# Shaping a nanobody against Recombinase A

The target is Recombinase A from an Acidimicrobiia bacterium, possibly a single domain of it. Every structure and binding effect here is computed, not measured.

Target sequence: MTASILKAAPDGPAPADVAALPVHPGRVIGLEGPTGSGLTRIGLSMLSAASASRQVVVDVRGWLCPLAAWEVGIDPDHLTVVRCDDAHQWSRVLAVLLDGVKAIYAEVPRGVGEGLLRRLGAKARARNATVILNPLAGRVPSGMAFLRVRAVRVEWAGAQEGHGSLGGRTLVVELSGKGAAGRYQVVEVEDDGARPVRVVSRLVTPQIGRSVG

Starting nanobody sequence: QVQLVESGGSLVQPGGSLRLSCAASGRSISDFDVGWFRQAPGKEREFVAAIQSSGGSANYADSAKGRFTLSRDNTKNTVYLQMNSLKPDDTAVYYCAAAGLEQRGNVQIYKPYWGQGTQVTVSS

This is the structural model for those sequences.
């Protein structure tokens, strides 16, 4: 399926106001896509929307700085960042966090098994916690994520104008799962570096390649 | 531990300029991401600008872009916020925040540190 087909039937103009990506309590959101595709910005923006007062970040790569959370509107007093990169330690940290917090963004290190992730998802549901997962390898297991956000491409503002202006970027993502009303949606989200990412257009496309009963 | 002391807040007319300072003691400011936040009466505290411990470019909120410049001077252990073309909407208490990772057992945990705040008032 080509990009031109994905834009063949727009579902109407993008809202004039900023719209947040969908976040539901007690649900797992799975992020996927290549490094550098904006998934951290998306995940932190969703984390900000998931709770008003307590946001937890589990940093595995050691690249995430608290500043990235501040930029999307998370108050420094509401933020907790835990850095750990060992899969065994990571699983213990996540289990403990789920006993007490309702909103978590976590990178998932290599070596975390599918069975463990499914158990953590079940615990998140039982605790009514929103968990946004960014696996460093692979993707969140089939059927576990209520919403999947797949990064497709990044488009930079001003790159075609011949200037060195880097005022922002547009992240093109595909939404799927029950959290996307059971449909595939291709959305463009603006990332201006100064606030949570904002949906600026939506294209609802026919479901391609899915089996129908 | 790190202690932060803001200074430079004042009463200024619209269109004026101020330079805020956030001086650190106890530890090097270069160990921290440093940000400025502000809180106007009756409003939530909001992000203004920040710079990573690694250096590099500062990031700015939309309300600050083009008017404010954040810089770091590690030899003076201080971060500065140069505020130009001030508007009445910039009236607020400005807070400096520093954040680093502290070892807690066998993981590292983020901890924010705050200054006391400095009042900026922009009115004619």
């Amino acid at each position: 399926m080509t990009a031109s087909i994905l834009k063949a039937a727009p579902d109407g103009p993008a809202p004039a106001d900023v719209a947040a990506l969908p976040v539901h309590p007690g649900r797992v959101i799975g992020l996927e896509g290549p490094t550098g595709s904006g998934l951290t910005r998306i995940g932190l923006s969703m984390l900000s929307a998931a709770s008003a007062s307590r946001q937890v970040v589990v940093d595995v790569r050691g690249w995430l700085c608290p500043l990235a959370a501040w930029e999307v509107g998370i108050d420094p007093d509401h933020l907790t960042v835990v850095r750990c990169d060992d899969a065994h330690q990571w699983s213990r940290v996540l289990a403990v966090l789920l006993d007490g917090v309702k909103a978590i963004y976590a990178e998932v290190p290599r070596g975390v098994g599918e069975g463990l992730l499914r158990r953590l998802g079940a615990k998140a549901r039982a605790r009514n916690a929103t968990v946004i997962l960014n696996p460093l390898a692979g993707r969140v297991p089939s059927g576990m994520a209520f919403l999947r956000v797949r990064a497709v491409r990044v488009e930079w503002a001003g790159a075609q104008e011949g200037h060195g202006s880097l005022g922002g970027r547009t992240l093109v993502v595909e939404l799927s799962g029950k959290g996307a009303a059971g449909r595939y949606q291709v959305v463009e989200v603006e990332d201006d570096g100064a606030r949570p990412v904002r949906v600026v257009s939506r294209l609802v496309t026919p479901q391609i390649g899915r089996s129908v009963g | 531990q790190v202690q932060l002391v803001e200074s430079g807040g004042s009463l200024v007319q619209p269109g004026g300029s101020l330079r805020l300072s956030c001086a650190a003691s106890g530890r090097s400011i270069s160990d921290f991401d440093v940000g400025w936040f502000r809180q106007a009466p009756g409003k939530e505290r909001e992000f203004v600008a920040a710079i990573q411990s690694s250096g590099g470019s500062a990031n700015y909120a939309d309300s600050a872009k083009g008017r404010f410049t954040l810089s770091r001077d590690n030899t003076k252990n201080t971060v500065y916020l140069q505020m130009n073309s001030l508007k009445p909407d910039d009236t607020a208490v400005y807070y400096c925040a520093a954040a680093g990772l502290e070892q807690r057992g066998n993981v590292q945990i983020y901890k924010p540190y705050w200054g006391q705040g400095t009042q900026v008032t922009v009115s004619s």

Numbering runs sequentially along each chain, without an antibody scheme. Target residues are always marked as such; all others belong to the nanobody.

The starting design covers a target helix carrying P66, L67, W70 and E71, using framework F37 and F47, A50 of CDR2 and A99 of CDR3. Further along CDR3, Q108 and Y110 pair their backbones with a target strand at R83 and V81. Framework R45 forms salt bridges with target D75 and D77, and D62 with target R195.

Each design modifies the reference, meaning the best design so far, and is judged against it. The starting design is the first reference.

## CDR1 and CDR3 along the helix and strand

Problem: Is D33N + L101F + Y110R, in CDR1 and CDR3, worth pursuing for binding?

Solution: No, it is predicted to bind far worse. In the reference, D33 touches target C65, L101 meets target R83, and Y110 rests on target P66, L79 and V81. The variant cannot be placed reliably, so contacts cannot single out a cause.

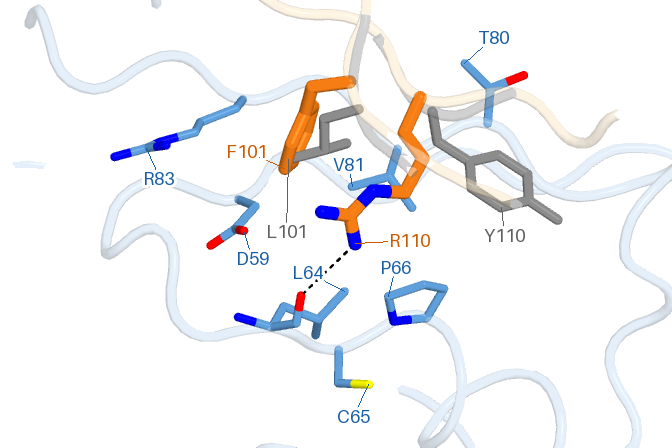
Y110R and L101F near target P66, V81 and R83, with old side chains gray, new ones orange and target residues blue. Here and below, any dashes link polar atoms that lie close in one sampled model; only those that persist from model to model count as bonds in the text.

Problem: Could D33->W, in CDR1, weaken the interaction with the target?

Solution: Yes, the model expects weaker binding. Tryptophan keeps target C65 and reaches target P66, while F47 gains target L67 and Q52 loses target C65. The bulky ring may displace its neighbors, offsetting the added contact.

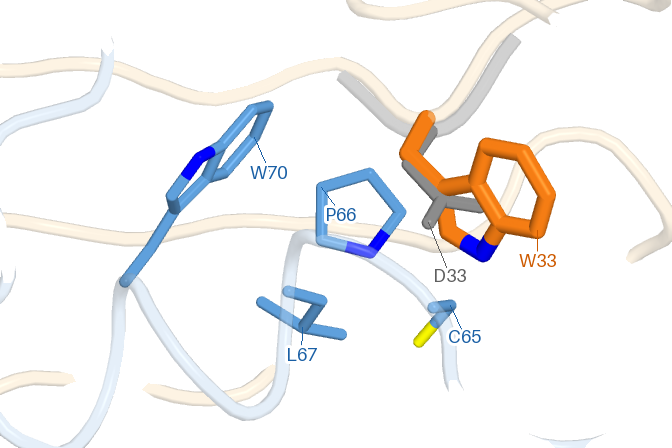
D33W beside target C65, P66, L67 and W70.

Problem: True or false: Y110->G, in CDR3, strengthens binding.

Solution: False; predicted binding gets weaker. Backbone pairing with target V81 survives, but the packing on target P66, L79 and V81 disappears, along with a hydrogen bond to the target P76 backbone. Glycine offers nothing in their place and probably loosens the loop.

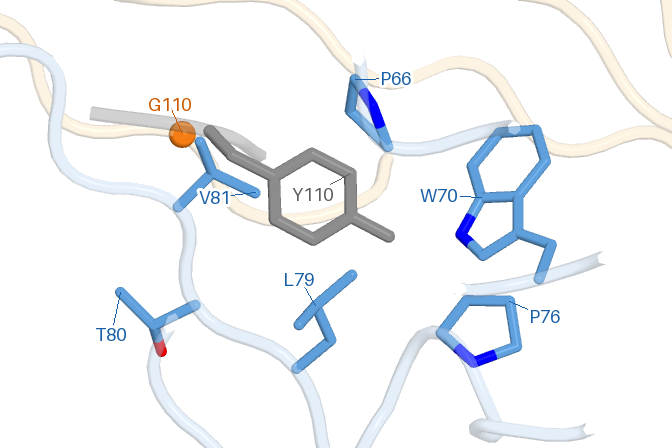
Y110G near target P66, P76, L79 and V81.

Problem: Is I51F + A99T + V107Q, in CDR2 and CDR3, a gain, a loss or neutral?

Solution: A large predicted loss. Originally I51 grazes target L67, A99 sits against target P66 and W70, and V107 lies on target V82, C84 and Q89. Adding polarity at largely nonpolar contacts could hurt, but no dependable model of the complex emerges to test that.

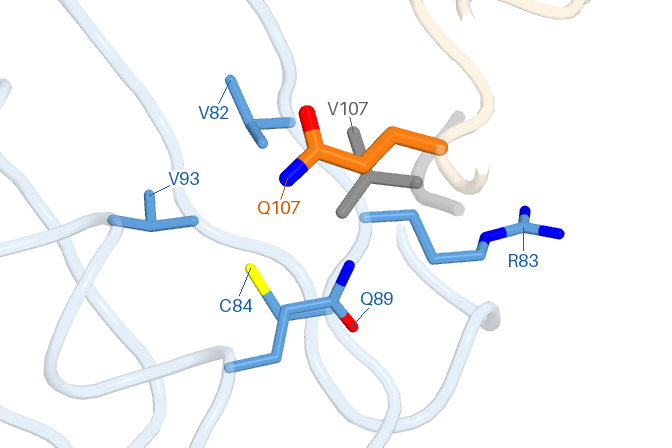
V107Q near target V82, C84 and Q89.

Problem: Does D33E + V107W + Y110V, in CDR1 and CDR3, merit pursuing?

Solution: No, computed binding is much worse. E33 extends to target P66 and L67, and W107 trades target C84 and Q89 for target V93. V110 retains target P66 and V81 but gives up target L79 and the hydrogen bond to target P76. The blame cannot be divided among them.

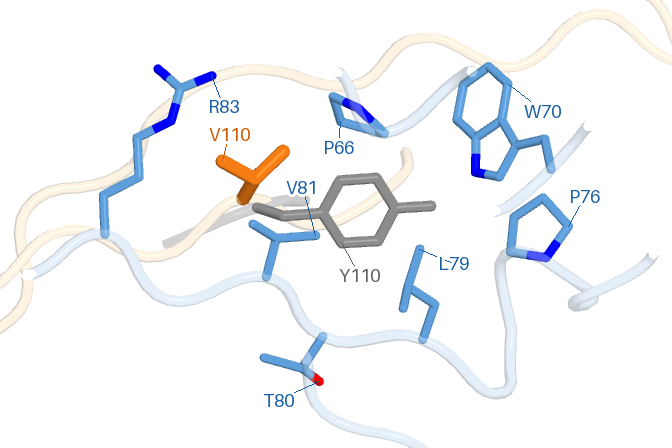
Y110V near target P66, P76, L79 and V81.

Problem: Could A99->N, at the base of CDR3, weaken the interaction?

Solution: Yes, weakening is predicted. Asparagine touches target P66 and W70 as alanine does, but L101 leaves target R83 and K65 loses its hydrogen bond to the target D192 backbone. A larger, polar group probably fits poorly against these rings.

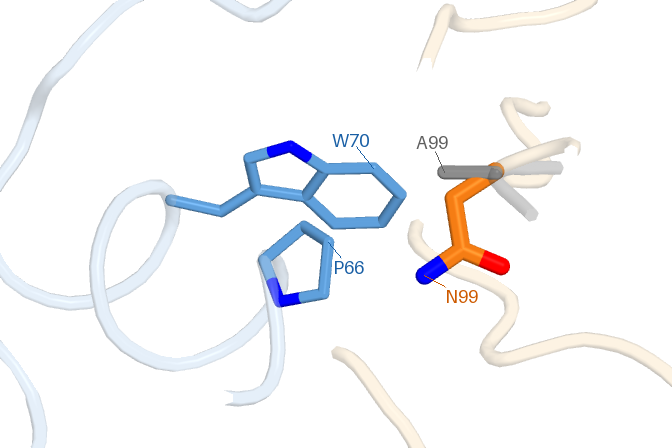
A99N against target P66 and W70.

## The surface around target P66 and W70

Problem: True or false: L101->F, in CDR3, strengthens binding.

Solution: True, predicted binding improves, and this becomes the reference. Leucine meets only target R83, whereas phenylalanine also covers target P66 and V81. Its broad ring seems to bridge helix and strand. Nearby, Y110 gains target W70 and A99 loses target P66.

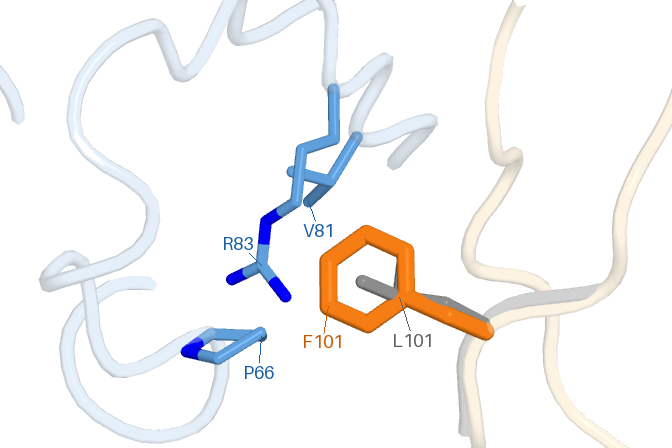
L101F beside target P66, V81 and R83.

Problem: Label G35->I, in CDR1, as gain, loss or neutral.

Solution: Loss, and a large one in the model. Glycine only brushes target W70. Isoleucine presses on target L67 and W70, but D33, F47 and Q52 lose their contacts with target L67, W70 and C65, respectively. The side chain apparently occupies room the helix needs.

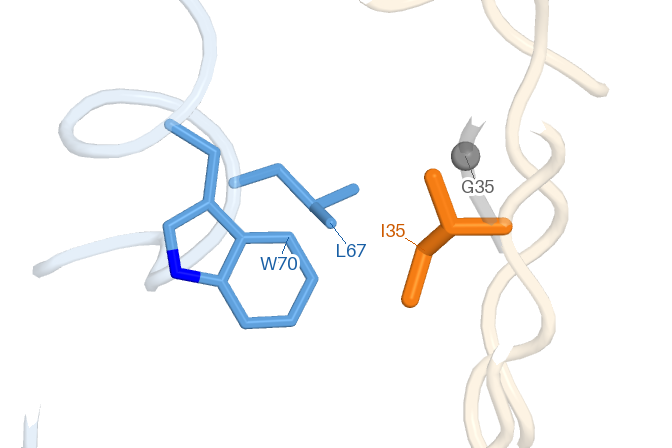
G35I against target L67 and W70.

Problem: Is D33W + I109Y + Y110H, in CDR1 and CDR3, worth pursuing?

Solution: No, it is expected to bind far worse. W33 moves from target L67 to target C65, P66 and W70, and Y109 loses its hold on target V82. H110 gives up target W70 but hydrogen-bonds to the target L79 backbone. D33->W is unfavorable alone and may contribute, though the other changes are not isolated.

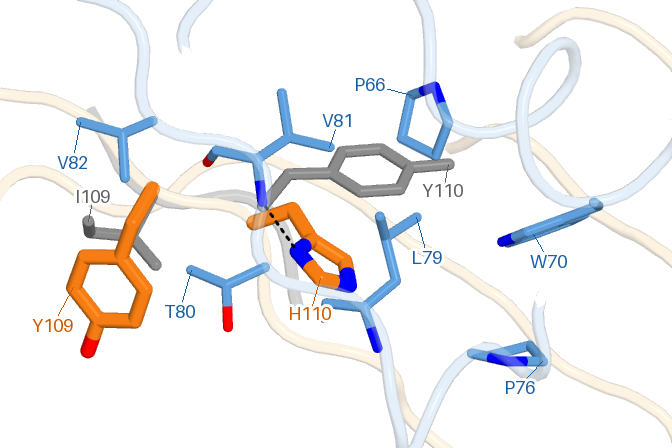
Y110H and I109Y near target P66, L79, V81 and V82.

Problem: Could Y110->E, in CDR3, weaken the interaction?

Solution: Yes, it is predicted to weaken it. Glutamate keeps target P66 and V81, including the backbone pairing, but loses target W70. V107 and I109 also slip from target Q89 and V82. A charge without a partner is probably costly in this nonpolar setting.

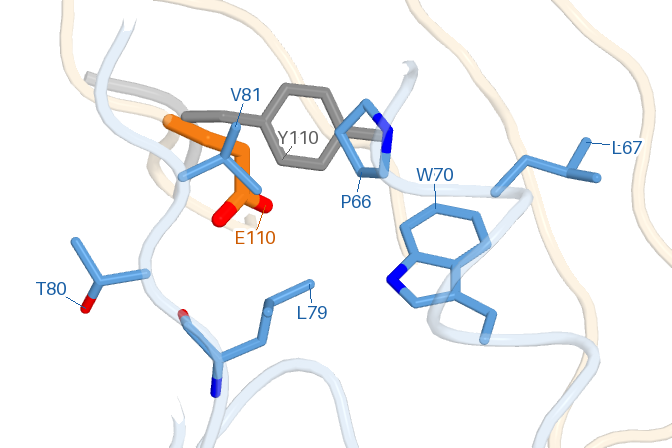
Y110E near target P66, W70 and V81.

Problem: True or false: G35->Q, in CDR1, strengthens binding.

Solution: False; modelled binding gets much weaker. Glutamine fills the space beside target L67 and W70 that glycine leaves open, while F47 and N59 lose target E71. Since polar and nonpolar replacements both fare badly, size is the likely trouble.

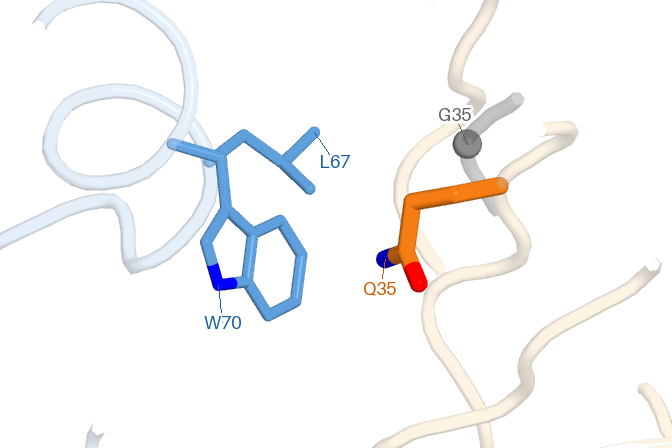
G35Q against target L67 and W70.

## CDR3 beside the target strand

Problem: Is F101L + R104Y + I109V, all in CDR3, a gain, a loss or neutral?

Solution: A predicted loss. L101 retains target R83 but drops target P66 and V81. Position 104 has no lasting contact with either side chain, and V109 only skims the strand where isoleucine rests on target V82. Undoing the favorable phenylalanine plausibly explains at least part of the decline.

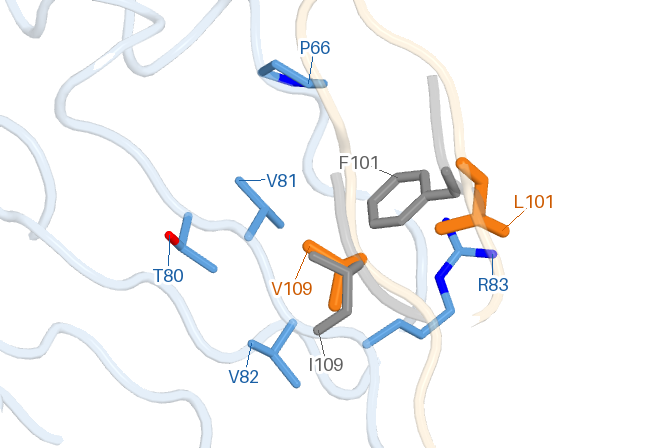
F101L and I109V near target P66, V81, V82 and R83.

Problem: Is Y110->S, in CDR3, worth pursuing for binding?

Solution: Yes, it is predicted to bind better and becomes the reference, keeping F101. Serine gives up target P66 and W70, but preserves the pairing with target V81 and adds a hydrogen bond to that backbone. D33 now hydrogen-bonds to the target L67 backbone and touches target W70, and A99 regains target P66. A small hydroxyl side chain may let the helix settle closer while supplying a bond that glycine cannot.

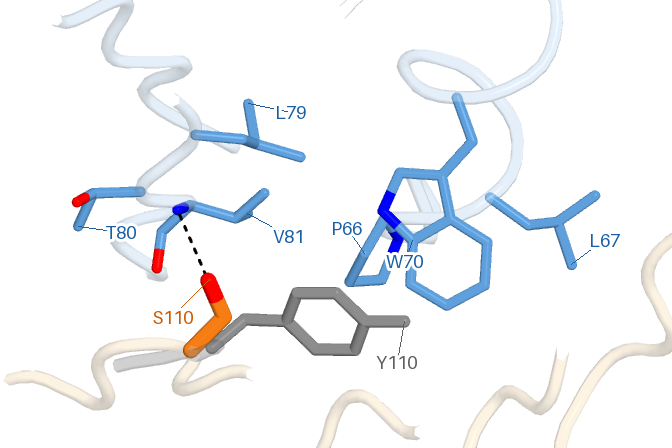
Y110S near target P66, L67, W70 and V81.

Problem: Could Q108->E, in CDR3, weaken the interaction?

Solution: Unlikely; predicted binding stays similar, and the reference keeps Q108. Both residues pair through the backbone with target R83, and glutamate adds a salt bridge to it. The cost of shedding water from the charges may cancel their attraction.

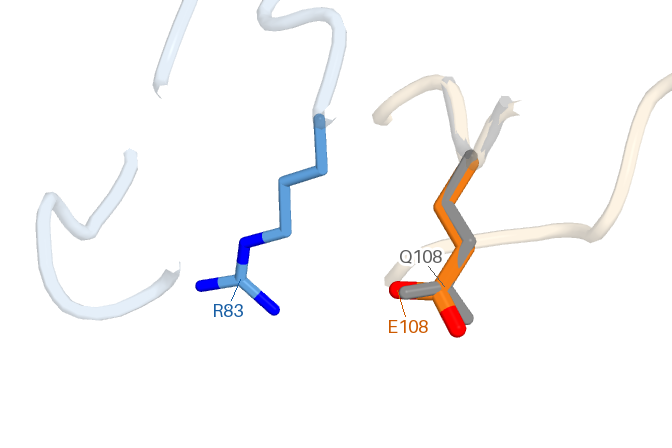
Q108E beside target R83.

## The rim and center of the interface

Problem: True or false: N59P + I109V + P112N, in CDR2 and CDR3, strengthens binding.

Solution: True, computed binding improves, and the new reference carries all three changes. P59 stays against target L67 and E71, though it loses asparagine's hydrogen bond to the latter. V109, like isoleucine in this setting, only skims the strand. N112 keeps target P76 and adds a hydrogen bond to its backbone, while F47 gains target A194. That new bond may help, but no change can be credited separately.

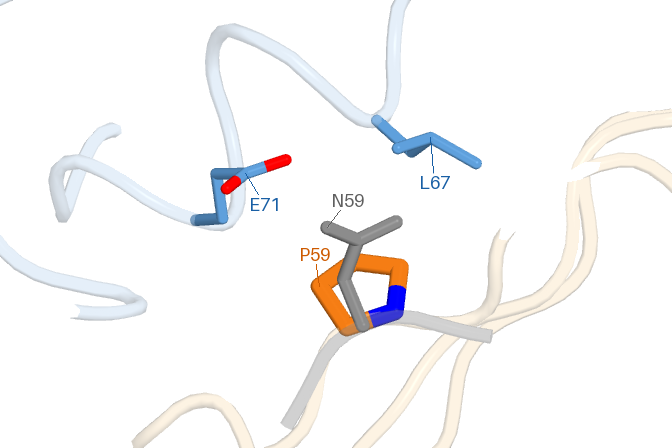
N59P beside target L67 and E71.

Problem: Label A99->P, in CDR3, as gain, loss or neutral.

Solution: Loss, by prediction. Proline adds target L67 to alanine's contacts with target P66 and W70. However, D33 loses both its hydrogen bond to target L67 and its contact with target W70, and F47 leaves target A194. As with asparagine, extra volume here seems to disturb the surrounding fit.

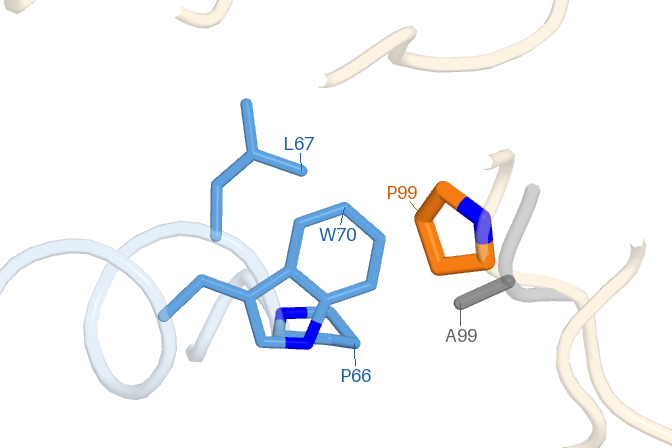
A99P against target P66, L67 and W70.

Problem: Does G35L + A99I + V107R, in CDR1 and CDR3, merit pursuing?

Solution: No, predicted binding is far worse, and the complex has no trustworthy arrangement. The changes enlarge G35 and A99, both facing target W70, and put a charge where valine meets target V82 and C84. Crowding would fit the earlier results, but remains an inference.

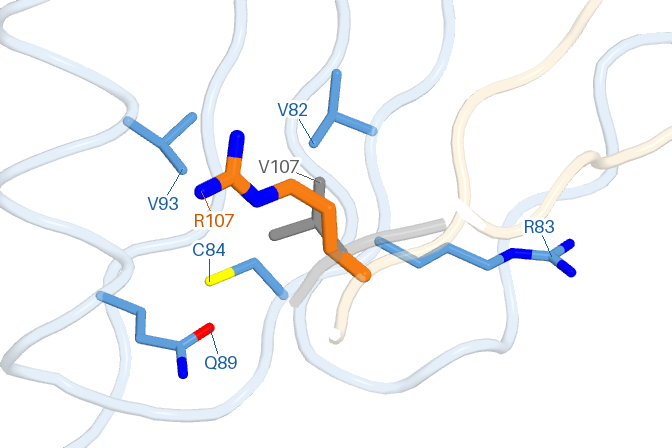
V107R near target V82, R83 and C84.

Problem: Could S110->Y, in CDR3, weaken the interaction?

Solution: Yes, binding is expected to weaken. Tyrosine recovers target P66 and W70 but sacrifices serine's extra hydrogen bond to target V81. D33 again lacks its bond to target L67 and its contact with target W70. This reversal supports the idea that serine helps its neighbors fit.

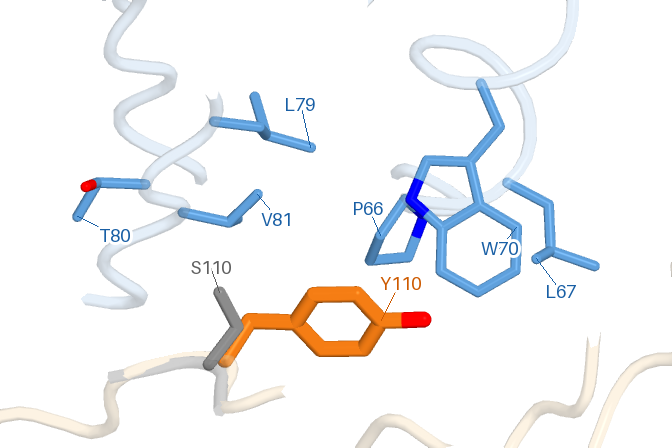
S110Y near target P66, L67, W70 and V81.

## What the target wants

The best design overall carries N59P + L101F + I109V + Y110S + P112N. It is predicted to bind far better than the start, with a confidently modelled interface.

Final nanobody sequence: QVQLVESGGSLVQPGGSLRLSCAASGRSISDFDVGWFRQAPGKEREFVAAIQSSGGSAPYADSAKGRFTLSRDNTKNTVYLQMNSLKPDDTAVYYCAAAGFEQRGNVQVSKNYWGQGTQVTVSS

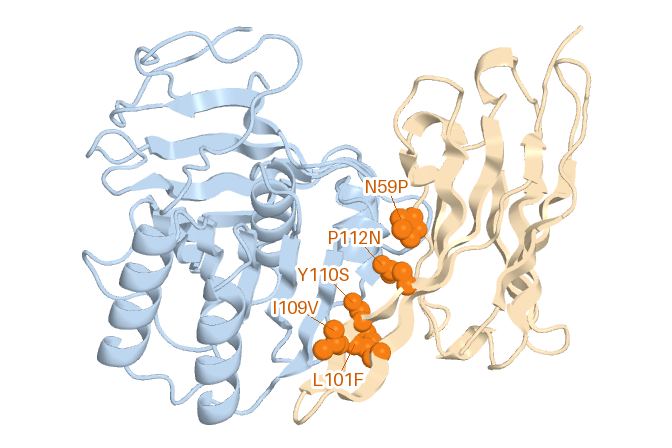
The whole final complex, with the target pale blue, the nanobody pale orange and side chains that differ from the start as orange spheres.

The predictions favor room for the target helix around P66, L67 and W70. Keep glycine at 35 and alanine at 99, and prefer aspartate to tryptophan at 33, where it can hydrogen-bond to the helix backbone.

Along the target strand, they favor an aromatic ring at 101, spanning target P66, V81 and R83, and a small hydroxyl side chain at 110, bonding to target V81. Backbone pairing at 108 and 110 persists in the best design, and glutamine or glutamate serves about equally at 108.

P59, V109 and N112 are supported only as a group, and V107 is replaced only within unfavorable combinations. F37, F47, A50 and W114 supply packing, and R45 and D62 supply salt bridges, though none is varied here.

The predictions argue against bulk at 33, 35 and 99, and against glycine or glutamate at 110. Above all, they warn against adding a contact that costs neighboring residues their own.